Nanobody substitutions against ribosomal protein uS8

The target is bacterial small ribosomal subunit protein uS8.

Target sequence: MMVGDTIGDFIIRLKNAGMVGKKEVSVPYSKLRHAIADKLVAAGYIEKAEQQGKKDKVQKTLAVTLKYEGGKHRINGVKRVSKPGRRLYTKVADIHRVKFGNGHMILSTPAGILTNEEARTQNVGGEQLFIIW

Starting nanobody, numbered sequentially along the chain: DVQLVESGGGLVQAGGSLRLSCAASGFTVGDNNMYWGRQAPGKGREWVSFIASRGDFTAYASSVKGRFTISRDNAKNTLYLQMNNLKPEDTALYYCAKSSGGYDPDDLSWGQGTQVTVSS

Structure prediction before any mutation:
Amino acid sequence: MMVGDTIGDFIIRLKNAGMVGKKEVSVPYSKLRHAIADKLVAAGYIEKAEQQGKKDKVQKTLAVTLKYEGGKHRINGVKRVSKPGRRLYTKVADIHRVKFGNGHMILSTPAGILTNEEARTQNVGGEQLFIIW
Amino acid sequence: DVQLVESGGGLVQAGGSLRLSCAASGFTVGDNNMYWGRQAPGKGREWVSFIASRGDFTAYASSVKGRFTISRDNAKNTLYLQMNNLKPEDTALYYCAKSSGGYDPDDLSWGQGTQVTVSS
């Protein structure tokens, strides 16, 4: 069973790096990872994410600067919801708060990568990628 | 080797209906996330409708919700868009697209499109 989970790998690398106090994590670049990272910046879980590498390089990276508050990693936890072998979709009516409002569900929708709050505001459902808090 | 051929467009009066077809070759419609999109003259491309490769999940842009229905026929490898109660603002070039494995808007393969013109 060699099904890759690039999203699951990405969010676990972010959490694990914070457990050992790293300031930055570099992963292989993809537009999907960048879109997810930009949403995590907007939701306040990481400081920034930047594409790195020269324009003619075959392999580019995404450099993610982790966020710490009072010396503690801002990301308290992650949970993968949809997996490559079992994708889980939700309609907008079924989108709810997570962690009593202290966390976010990240969704992939036809309108782009959205938080649970953004998906409800834009009235669109989609694939439930992961929960972060 | 991937081809998407849209058909079924035309001129229709406001309030009318059209059914668009998207015949696919080089891949299986039922194994892919599929989109309908449109582009009105002088405007950018916008998504219209979506159907997931698995399950019965569908989604619609707010401007067409309740009027348009996306469906597929896996035996014919064809995607459909039923458009009811058409309005002049629905006038656009309509095209279908597939995604290679997820909701990555930059990883879409689009067809050439079929023109829908709605007269008042």

All structures and outcomes here are computed predictions, not laboratory measurements.

What happens when the binder takes R54G in CDR2 and G102Y in CDR3?

Result: The design is predicted to bind better and becomes the parent sequence. G102 has no steady contact, whereas Y102 packs against target I7 and L32, plausibly covering a hydrophobic patch. R54G gives up only a glancing contact with target G85. The two effects cannot be separated.

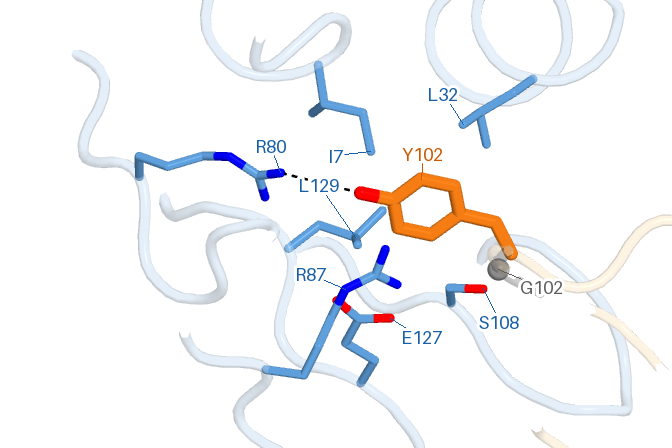
G102Y, with the old residue gray and the new orange, near target I7, L32, R87 and L129 in blue. In every panel, a dashed line is a polar contact in that particular model; the text goes by what most predictions agree on, which may be fewer bonds.

How does the new parent respond to N33M in CDR1 and Y103F in CDR3?

Result: The pair is predicted to impair binding greatly. In the parent, N33 grazes target Y89, while Y103 rests on target T109 and P110 and hydrogen-bonds through its backbone to target S108. Phenylalanine removes only a hydroxyl, but the variant has no reliable pose, so contacts cannot explain the loss.

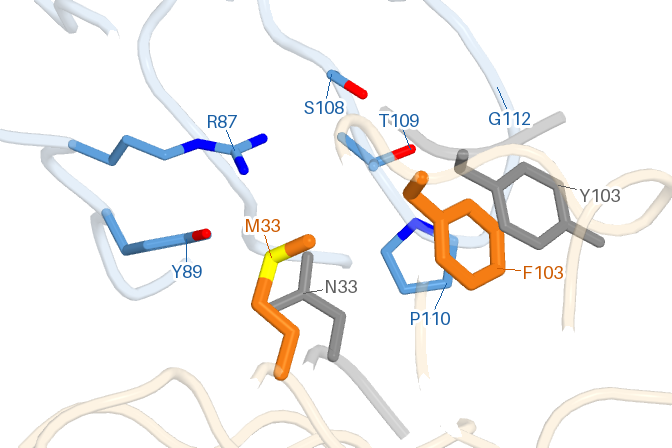
Y103F and N33M near target Y89, S108, T109 and P110.

What do F50Y and A52I, both in CDR2, do?

Result: This is a much poorer predicted binder, with no dependable pose. The parent's F50 lies against target Y89 and P110, and its A52 also meets Y89. An added hydroxyl or a bulkier, branched side chain may crowd this spot.

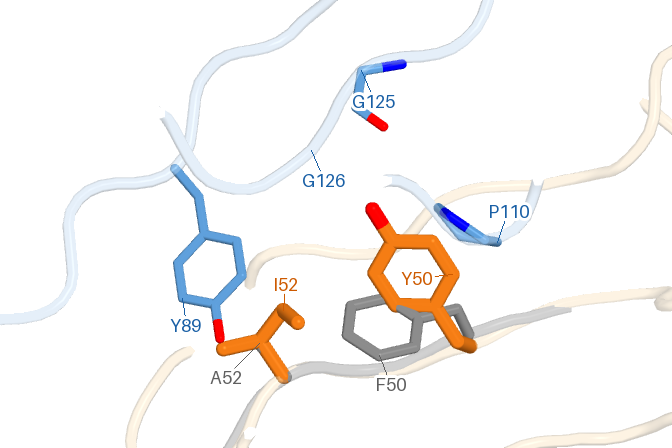
F50Y and A52I, superimposed on the parent's pose, near target Y89 and P110.

What about A52L in CDR2 with Y103W in CDR3?

Result: The design is predicted to bind far worse and cannot be placed reliably. Both substitutions enlarge binder residues already in contact, A52 with target Y89 and Y103 with target T109 and P110, so either site may lack room.

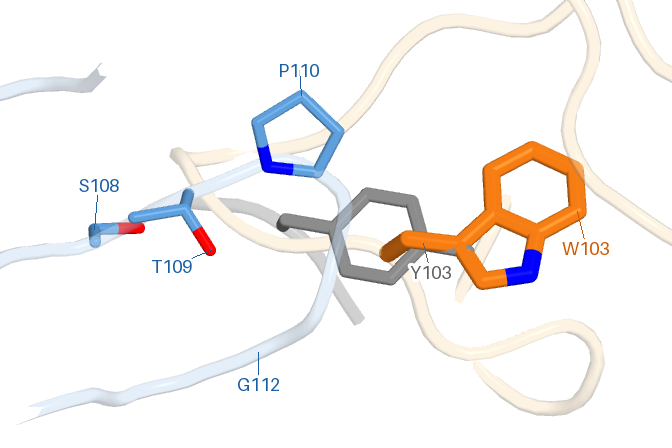
Y103W beside target S108, T109 and P110.

How do two leucines fare, F57L in CDR2 and G101L in CDR3?

Result: They are predicted to impair binding, and the pose becomes uncertain. The parent's F57 spreads over target Y89, T90, K91, G125 and G126, while its G101 brushes target R87. Leucine may cover that patch less well than a flat ring, or constrain the loop at 101.

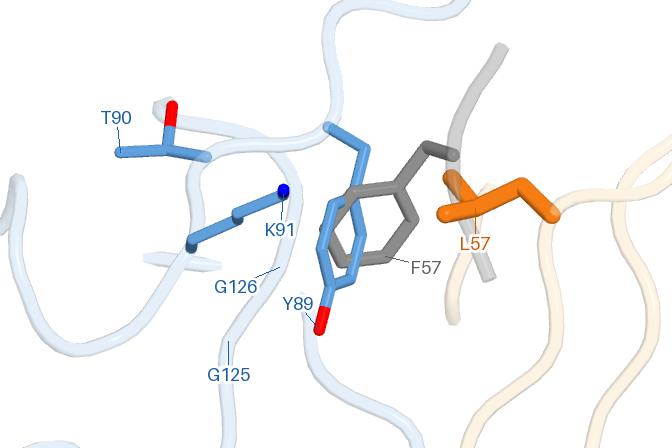
F57L among target Y89, T90, K91, G125 and G126.

What follows from N33H in CDR1 and G55S in CDR2?

Result: Predicted binding is about the same, and the parent sequence stays. H33 only grazes target Y89, as asparagine does, and S55 adds a faint touch there that glycine lacks. Binder S62 gains a hydrogen bond to target N123 while binder F50 loses its packing on Y89, possibly an even trade.

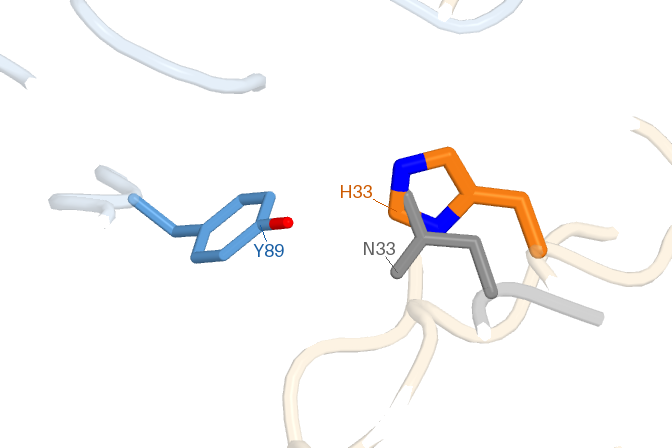
N33H beside target Y89.

What is the effect of T58I in CDR2 with Y103R in CDR3?

Result: The design is a poorer predicted binder. Position 58 has no steady contact before or after. R103 still meets target P110 but lacks tyrosine's packing on T109 and backbone bond to S108. These losses may outweigh a new backbone bond from binder S100 to target R87.

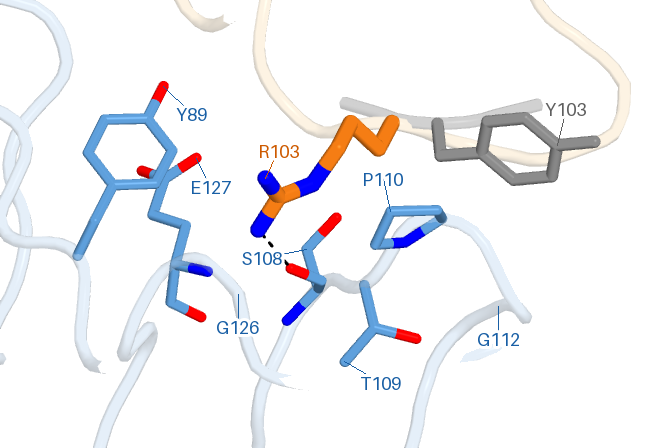
Y103R near target S108, T109, P110 and E127.

What if CDR3 takes two tryptophans, G101W and Y102W?

Result: They are predicted to impair binding severely, leaving no trustworthy pose. In the parent, G101 skims target R87 and Y102 covers target I7 and L32. Two adjacent indole rings may be more than this surface can accommodate.

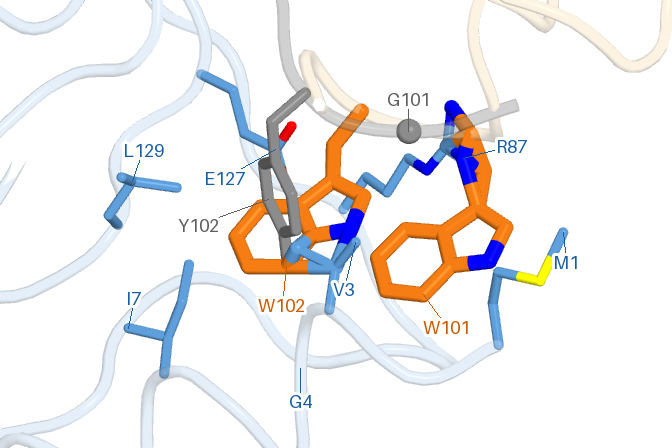
G101W and Y102W near target I7, R87, E127 and L129.

How do Y103T and D106G, both in CDR3, compare with the parent?

Result: The design is predicted to bind about equally well and is not carried forward. T103 loses tyrosine's packing on target P110, but keeps the S108 bond and T109 packing, and adds a hydrogen bond to the T109 backbone. G106 forfeits aspartate's salt bridge with target K31. Gains and losses may cancel, and a ring at 103 appears dispensable.

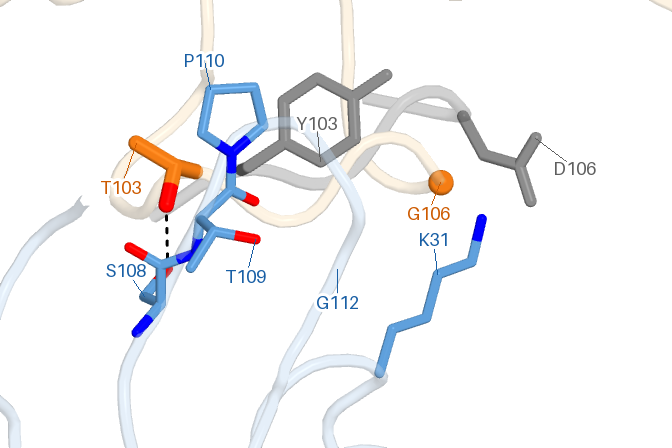
Y103T and D106G near target K31, S108, T109 and P110.

What does A52L in CDR2 do alongside S100T in CDR3?

Result: The design is predicted to bind much worse, and its placement is uncertain. The parent's S100 has no steady contact, whereas its A52 sits against target Y89. Every design enlarging A52 fares badly, which suggests a tight space, though each carries a second substitution.

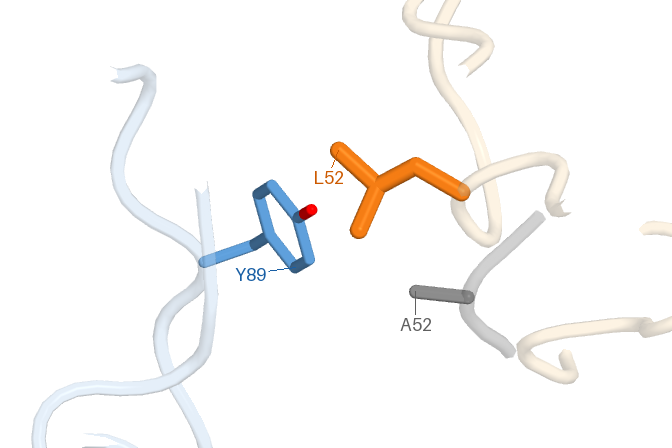
A52L beside target Y89.

What comes of N33D in CDR1 and F57H in CDR2?

Result: This is a far poorer predicted binder, without a reliable pose. Histidine is smaller and more polar than the phenylalanine covering target Y89 to K91, G125 and G126. Aspartate adds a charge where N33 grazes Y89. Either could be responsible.

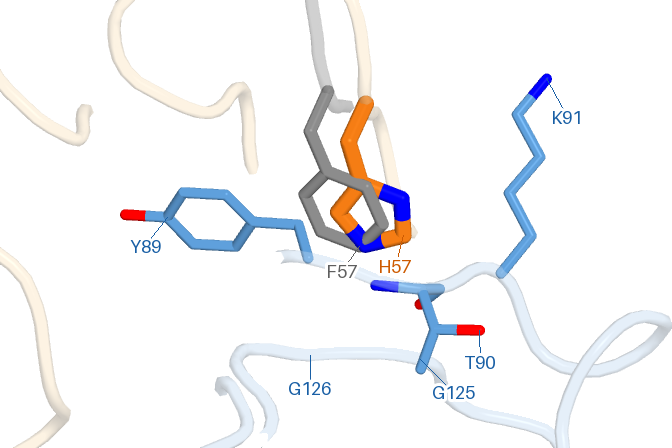
F57H among target Y89, T90, K91, G125 and G126.

What happens with N33H in CDR1 and Y103A in CDR3?

Result: The pair is predicted to improve binding greatly, and both enter the parent sequence. A103 sheds tyrosine's packing on target T109 and P110 but keeps the S108 bond, which needs only backbone. H33 lightly touches target R87 and E127 as well as Y89.

Elsewhere, binder Y35 gains a hydrogen bond to the target P110 backbone, binder G101 a backbone bond to target R87, and binder P105 packing on P110, although binder F50 and F57 lose some packing. Removing the ring may let neighbours settle closer. The earlier neutral design containing N33H hints that alanine matters, but neither substitution is tested alone.

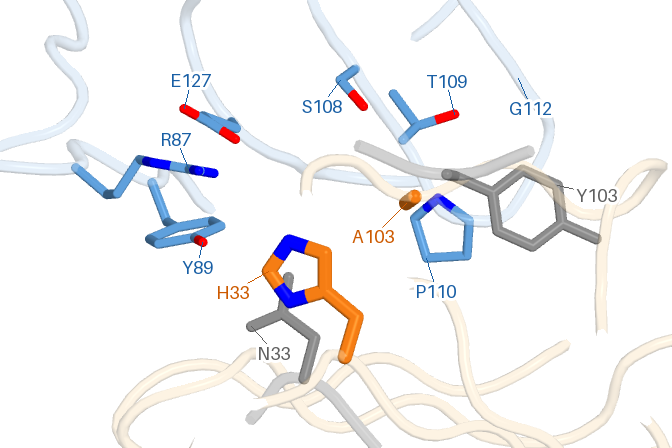
Y103A and N33H near target R87, Y89, S108, P110 and E127.

How does this parent respond to D104G and P105L in CDR3?

Result: The design is predicted to bind better and becomes the parent sequence. D104 has no steady contact, whereas G104 forms a backbone-to-backbone hydrogen bond with target T109. Proline at 105 lies on target P110, A111 and G112, while leucine reaches hydrophobic target L32 and I113. Binder A103 also gains packing on T109 and P110. A more flexible loop may fit closely enough to offset losing binder Y35's hydrogen bond and a salt bridge from binder D107 to target K31.

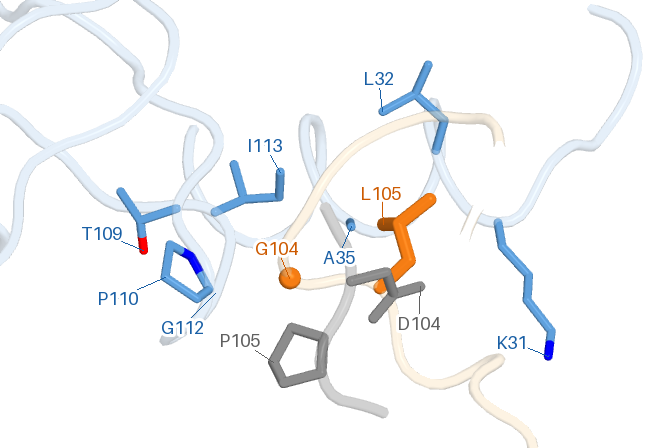
P105L and D104G, with the two designs superimposed, near target L32, T109, P110 and I113.

What do G104S and D106Y do in the same loop?

Result: They are predicted to impair binding sharply. S104 loses glycine's bond to target T109 and merely brushes it and S108. Y106 packs against target K31 and A35 but gives up aspartate's backbone bond to K31. Binder Y102 and A103 also lose packing, suggesting that the loop shifts.

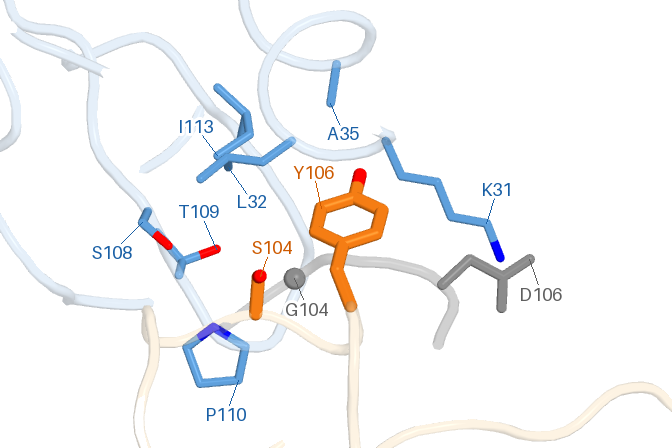
G104S and D106Y near target K31, A35, S108 and T109.

What about Y35D in CDR1 with F57W in CDR2?

Result: The design is predicted to bind far worse and has no dependable pose. Y35D swaps a ring resting on target P110 for a charge that may be costly to bury. Tryptophan may also overfill the site of binder F57 between target Y89, K91 and G125.

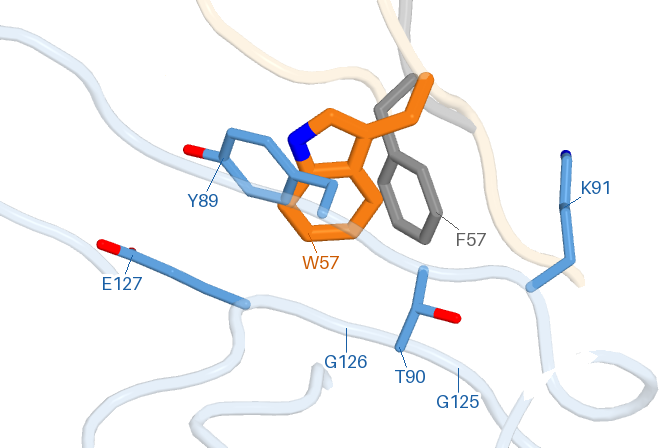
F57W, superimposed on the parent's pose, near target Y89, K91, G125 and G126.

The best design carries N33H, R54G, G102Y, Y103A, D104G and P105L. It is predicted to bind far better than the starting nanobody, with a confidently modelled interface.

Final sequence: DVQLVESGGGLVQAGGSLRLSCAASGFTVGDNHMYWGRQAPGKGREWVSFIASGGDFTAYASSVKGRFTISRDNAKNTLYLQMNNLKPEDTALYYCAKSSGYAGLDDLSWGQGTQVTVSS

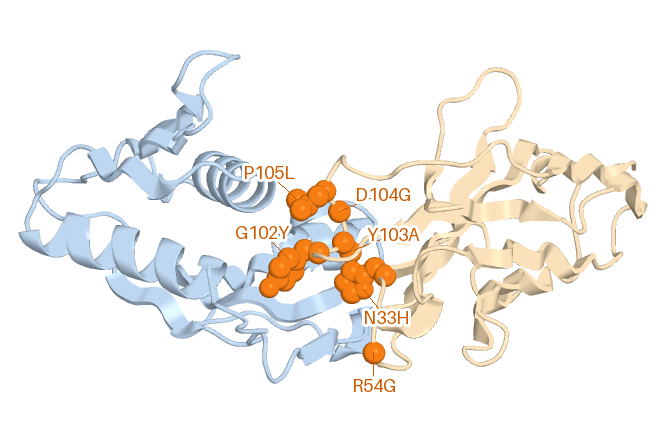
The final complex, with the target pale blue, the binder pale orange and the substituted side chains as orange spheres.

The predictions favor aromatic binder residues, Y35, W47 and F50, around target P110, with a small A52 against target Y89 and phenylalanine at 57 across the adjoining patch. Polar framework residues S62 and K65 add hydrogen bonds to target N123.

In CDR3, they favor small residues at 101, 103 and 104, whose backbones bond to target R87, S108 and T109, and aspartate at 106 beside target K31. Larger side chains suit the hydrophobic surfaces, with Y102 on target I7, L32 and L129, and L105 on target L32 and I113.

With the caution that every substitution comes paired with another, the predictions disfavor added bulk at binder 52, 101 or 104, large side chains at 103, a negative charge at 35, and the tested replacements for F50 and F57.